# Mutating a minibinder against a CopG family protein

The target was a ribbon-helix-helix protein of the CopG family from Desulfolutivibrio. Its site comprised an exposed strand edge, the neighboring loops and one face of a helix.

Target sequence: MNAYPALFERNEKGGFVVSFPDLPGCFTEGDTEVEAMTMAVDAMDGYLGLLRSNGEDVPVPSPLSGVAVPPGGFLALVPVPGNDPEPIPVRISVSINQKLLTDIDRRAKREGMTRSGFLAAGARQLLRQLQE

Starting minibinder, 71 residues: MSKKKKFYAIRILSTKNGKYLVFIKIGPREYYGELGEPIAYLEDKEEAYKLAERFKKIVNGEVEVVEEEVE

Folding the sequences together gives this model.
């Protein structure tokens, strides 16, 4: 069973904000420790699902001992839920302007992303921009 | 006559852990996108600013609300 460390930090109202050192950009919150853990499982599951949908590899979990904890916070292992099979990426062929592709590859490398992961992330962004 | 409708776009400009992709789960709602791009649209100005402030506290970073018009 895979699990990722999560950092739980108190917020102003006595609840918790949750972040993941190995899943940068994944965040949630909960009003109690139990709620925050439940939300952390859900947020992590959603984030990992998004990475897989984009054709990206999921990060390897860090050990708890390797994660710094700010004062007033604590770490907990958040288990990866379920027995759902990993989504299988669909292979497609596209034509892309060479200069644009070079820029895509250069930026994806800087971000630790694959070409396909970068392209999928861009498409998701555009789809969100078109929602009302 | 078509009537322009105002929306408030919320953008995450930075987070504590510096990644380009942001995923925030609040209750049953999921908000995600890349830094600097809109991740939520709301019609109500007060609610948009409330949500933006909540995002700011969650990600410990910069958040911006921009009024946009659509037809």

The binder's second strand paired with the target's backbone through binder Phe23 and Lys25, whose side chains lay against the target helix. The binder's preceding loop and first helix gathered around target Phe27. All structures and effects on binding described here were computed, not measured.

## Round 1

Glu34Lys/Glu37Pro gave a predicted loss against the starting design, which remained the current lead. Neither binder position, in the third strand and following loop, made steady target contact before or after. The binder shifted and its Asn17 stopped resting on target Pro24, suggesting an indirect effect.

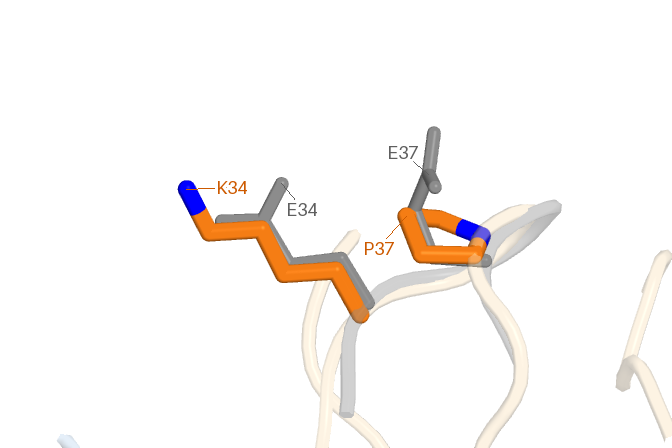
Glu34Lys/Glu37Pro, with the old binder overlaid on the new pose, old side chains gray and new ones orange; target residues, blue elsewhere, are too distant to appear. Only one of the repeated predictions is pictured each time, with dashes for its possible hydrogen bonds; the text goes by what most predictions agree on, which may be fewer bonds.

## Round 2

Lys25Leu/Val59Phe produced a large predicted loss, and the variant could not be placed reliably. Binder Lys25 had lain against target Met39, Asp42 and Ala43, while Val59 in the binder helix met target Phe27. Leucine may have suited the acidic neighbor poorly, or phenylalanine may have crowded the target's ring.

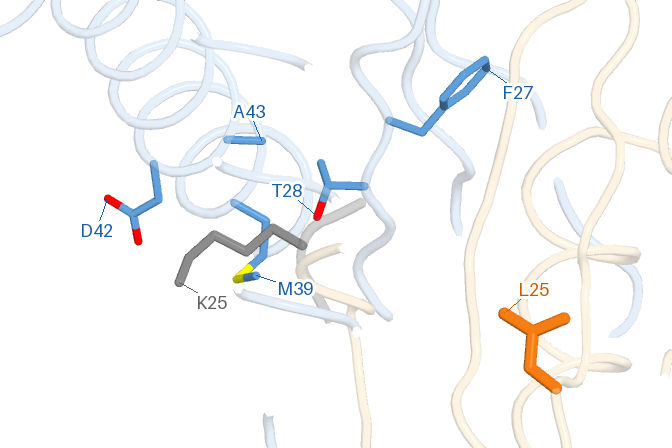
Lys25Leu overlaid on the earlier pose, near target Met39, Asp42 and Ala43.

## Round 3

A large predicted loss followed Lys16Arg/Leu21Ala, leaving no dependable binding arrangement. Binder Lys16 had formed a salt bridge with target Glu9 and a hydrogen bond with Ser19, and binder Leu21 had covered target Leu50. Arginine kept the charge with different geometry, while alanine removed hydrophobic surface. Either could have mattered.

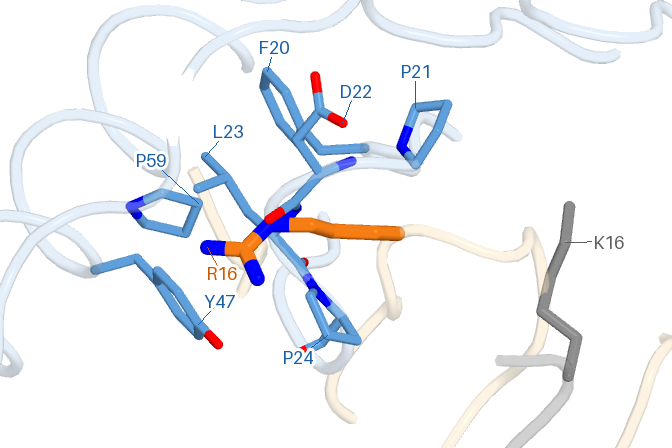
Lys16Arg overlaid on the earlier pose, with target Pro21, Asp22 and Pro24.

## Round 4

Lys25Leu/Tyr41Ser brought a large predicted loss, with the binder's placement uncertain. Leucine again removed a positive charge beside target Asp42. Binder Tyr41, in the fourth strand, had no steady target contact but may have supported the fold, so leucine could not be singled out.

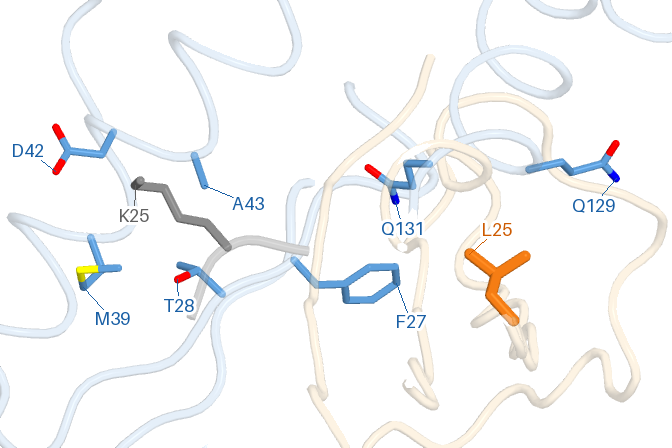
Lys25Leu overlaid on the earlier pose, beside target Phe27, Thr28 and Asp42.

## Round 5

With Gly33Glu/Tyr41His, the predicted loss was large, and no convincing complex emerged. Neither binder strand position had consistently touched the target, so contacts offered no explanation. Adding a charged side chain in place of glycine might have disturbed the binder's own packing.

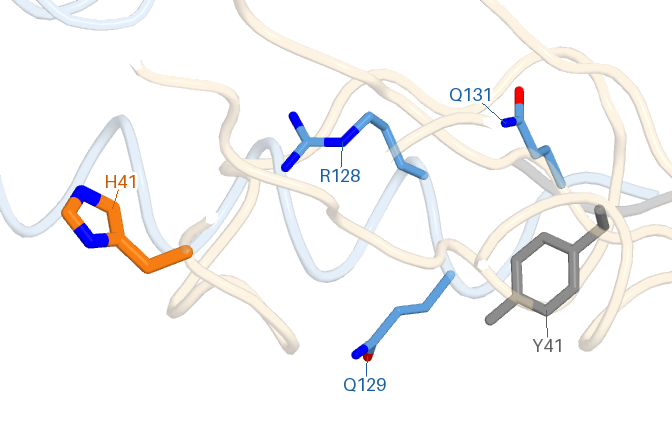
Tyr41His overlaid on the earlier pose, near target Arg128, Gln129 and Gln131.

## Round 6

Lys25Phe/Arg54Lys led to a large predicted loss without a reliable pose. Phenylalanine offered no polar group to target Asp42. In the binder helix, Arg54 had formed a salt bridge with target Glu29, which the shorter lysine might have struggled to preserve.

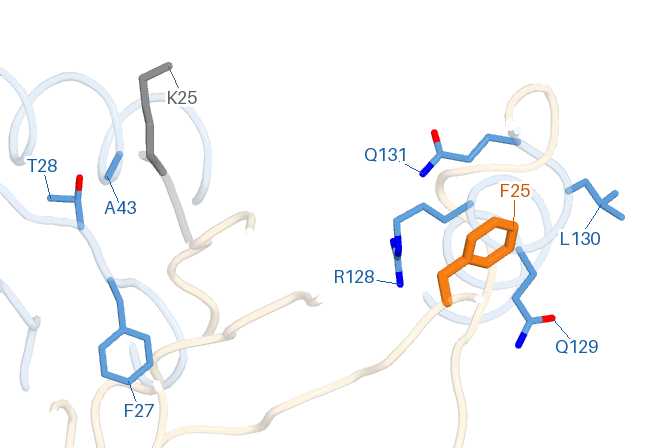
Lys25Phe overlaid on the earlier pose, with target Phe27, Thr28 and Ala43.

## Round 7

The result of Glu37Ile/Tyr41Gln was a large predicted loss. The binding arrangement became uncertain, although neither binder residue had held a target contact. Serine, histidine and glutamine at binder position 41 had now all accompanied large losses, hinting at a structural role for tyrosine, though none was tested alone.

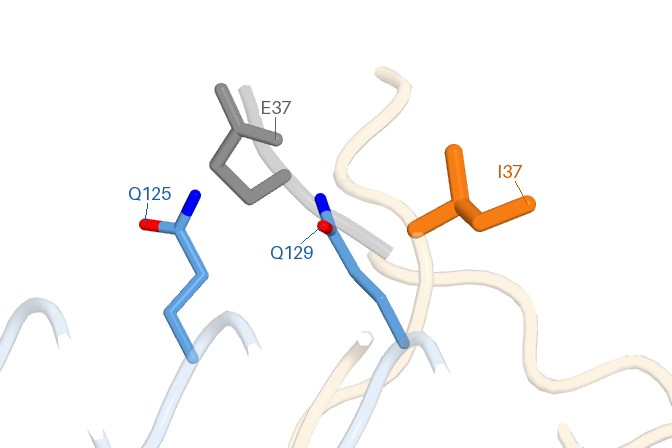
Glu37Ile overlaid on the earlier pose, near target Gln125 and Gln129.

## Round 8

Lys19Glu/Glu37Ser registered a predicted loss. Binder Glu19 still met target Pro24 and added Gly25, while binder Ser37 made no steady contact. However, binder Thr15 and Lys16 came away from target Phe27, and Lys16 lost its salt bridge to target Glu9. The charge reversal may have rearranged this binder loop.

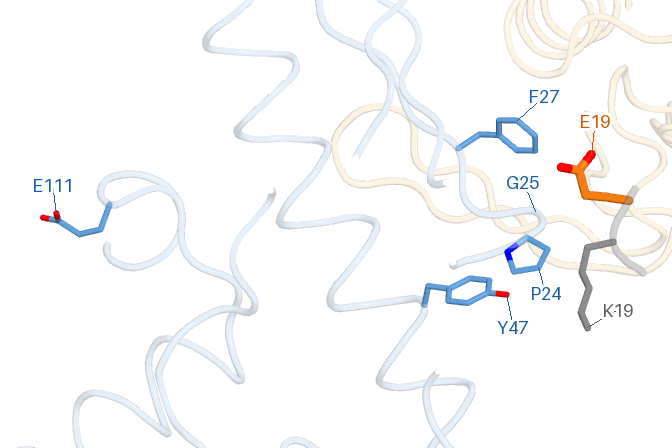
Lys19Glu with target Pro24, Gly25 and Phe27.

## Round 9

Tyr20Asp/Tyr32Glu left predicted binding essentially unchanged and was not kept. The pose shifted, but binder Glu32 rested on target Leu50 as tyrosine had, suggesting that this strand contact did not require a ring. Binder loop position 20 had no steady target partner in either form.

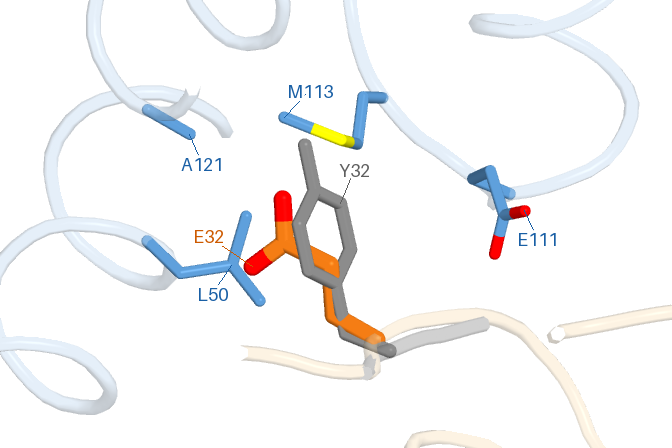
Tyr32Glu near target Leu50, with the old binder overlaid on the new pose.

## Round 10

Glu37Gln/Ile58Val incurred a large predicted loss and yielded no trustworthy placement. Binder Glu37 had lacked steady contacts, whereas Ile58 had reached from the binder helix to target Val17, Phe27 and Glu29. Valine, one carbon smaller, plausibly filled that patch less well.

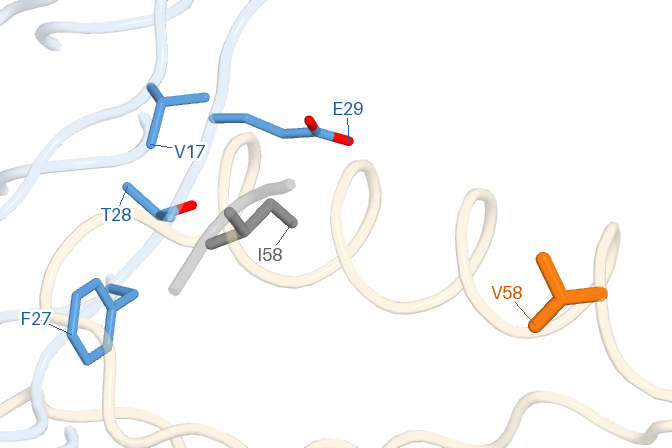
Ile58Val overlaid on the earlier pose, facing target Val17, Phe27 and Glu29.

## Round 11

For Asn17Glu/Ile26Val, the prediction was a large loss, with the complex poorly defined. Binder Asn17 had touched target Pro24 and hydrogen-bonded to the backbone of Gly25, while binder Ile26 only grazed target Glu29 and Met39. Glutamate lacks asparagine's side-chain hydrogen-bond donor, a possible cause.

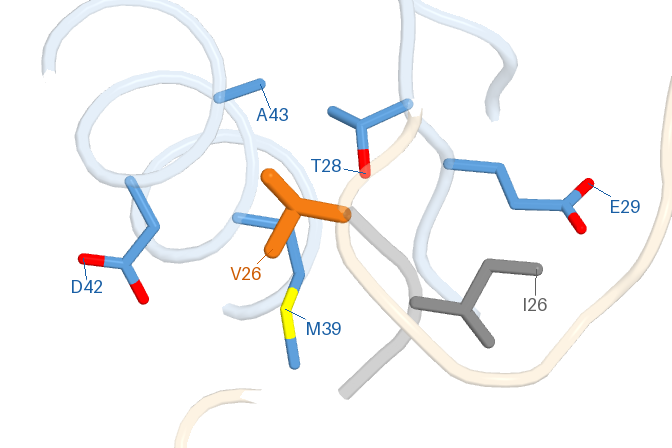
Ile26Val with target Thr28, Glu29 and Met39.

## Round 12

Thr15Ala/Ile58Arg came out as a large predicted loss, so the starting design was still the current lead. The variant had no credible pose. Both original binder residues had leaned on target Phe27; alanine probably offered that ring less surface, and arginine introduced charge at a largely hydrophobic patch.

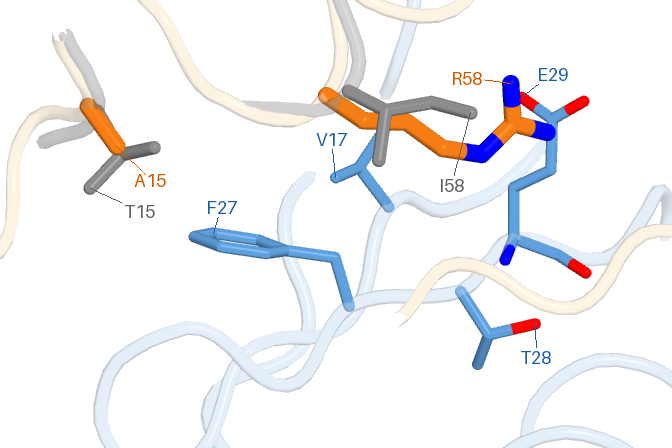
Thr15Ala/Ile58Arg overlaid on the earlier pose, around target Val17, Phe27 and Glu29.

## Round 13

Gly18Pro/Ala40Ile gave a predicted gain and became the current lead. Binder Pro18 only brushed target Pro24, and binder Ile40 made no steady contact, but the pose shifted. Binder Asn17 now bonded to target Gly25 through its own backbone and added a hydrogen bond to the backbone of target Pro21. Binder Lys19 gained a salt bridge with target Glu56. Proline may have stiffened the loop favorably, although isoleucine in the fourth strand could also have contributed.

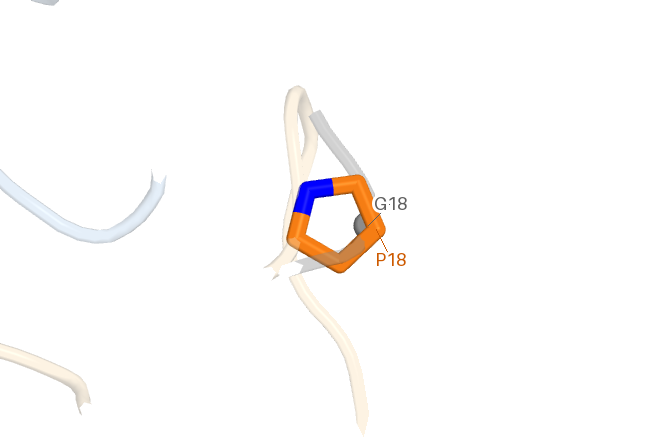
Gly18Pro, with no target residue near enough to be drawn.

## Round 14

Lys25Tyr/Lys57Arg made no appreciable predicted difference and was set aside. Binder Tyr25 preserved the strand pairing, added packing against target Thr28 and hydrogen-bonded to Asp42. In the binder helix, position 57 lost its salt bridge with target Glu12, and the arginine sat near the like-charged target Lys13. Binder Ile24 also left target Phe27. These effects may have cancelled.

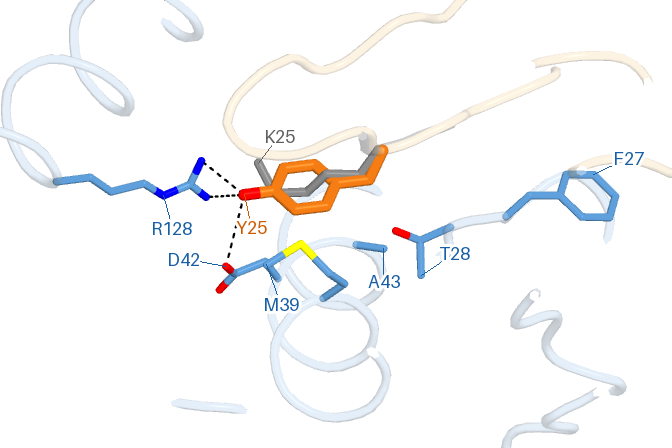
Lys25Tyr near target Thr28, Met39 and Asp42, with the old binder overlaid on the new pose.

## Round 15

A predicted gain followed Lys19Gly/Lys25Tyr, and both mutations joined the current lead. Binder Tyr25 again met target Thr28 and hydrogen-bonded to Asp42, this time with binder Lys57 retained. Binder Gly19 gave up the salt bridge to target Glu56 and only skimmed Pro24 and Gly25, while binder Ile24 again left target Phe27. Tyrosine's contacts were a plausible source of the gain, but glycine may also have eased the loop.

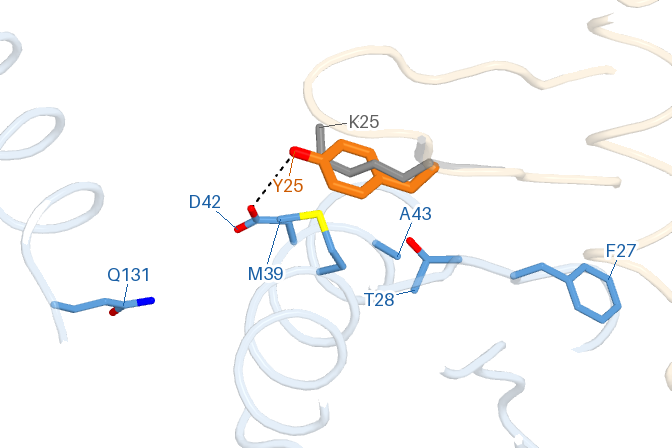
Lys25Tyr among target Phe27, Thr28, Met39, Asp42 and Ala43.

## Round 16

Gly19Arg/Tyr20Pro produced a large predicted loss and was dropped. Binder Arg19 met target Pro24 and restored the salt bridge to Glu56, and binder Lys16 gained a hydrogen bond to target Ser19. However, binder Tyr20 had by now been lying against target Glu56 and hydrogen-bonding to it, and proline did neither. Aspartate had been tolerated here before those contacts existed, so their removal, or proline's constraint just ahead of the pairing strand, was a likely cause.

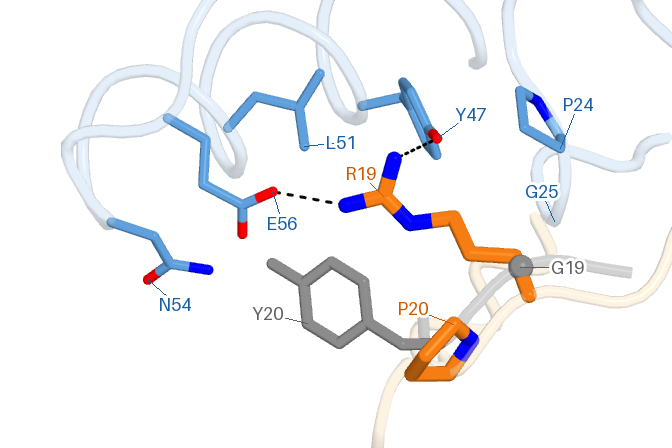
Gly19Arg/Tyr20Pro with target Pro24, Gly25 and Glu56.

## The resulting design

The best design came from round 15 and carried Gly18Pro/Lys19Gly/Lys25Tyr/Ala40Ile, a large predicted gain over the start.

Final sequence: MSKKKKFYAIRILSTKNPGYLVFIYIGPREYYGELGEPIIYLEDKEEAYKLAERFKKIVNGEVEVVEEEVE

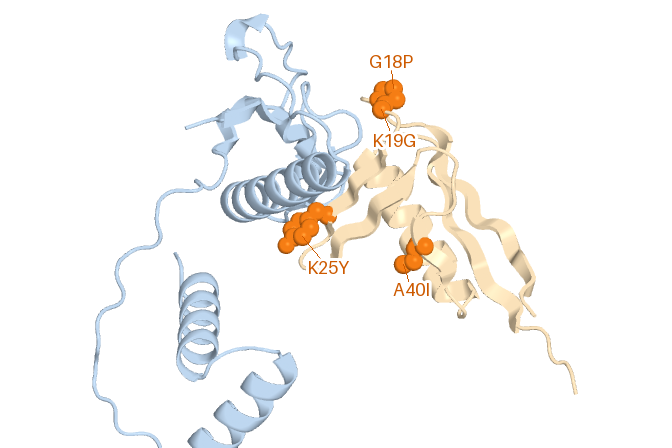
The final complex, with the target pale blue, the binder pale orange and side chains differing from the start as orange spheres.

## What this target wanted

The predictions favored a binder strand paired with the backbone of target Gly25 and Phe27, presenting aromatic side chains to the target helix. Binder Phe23 covered target Cys26, Ala43, Gly46 and Tyr47, while binder Tyr25 combined packing with a hydroxyl suited to target Asp42. Binder Thr15, Ile58 and Val59 surrounded target Phe27, and binder Leu21 and Tyr32 met target Leu50.

Around this core, the favored design matched binder Lys16, Arg54 and Lys57 with target Glu9, Glu29 and Glu12, respectively. Its loop, containing Pro18 and Gly19, offered hydrogen bonds from Asn17 to the target backbone and from Tyr20 to target Glu56.

The predictions disfavored variants with a purely hydrophobic residue at binder position 25, smaller or charged replacements for Ile58, glutamate at 17 or 19, or proline at 20. Replacing binder Glu37 or Tyr41 also always accompanied predicted losses, despite their lack of steady target contacts. Because mutations came in pairs, each of these single-position preferences remained an inference.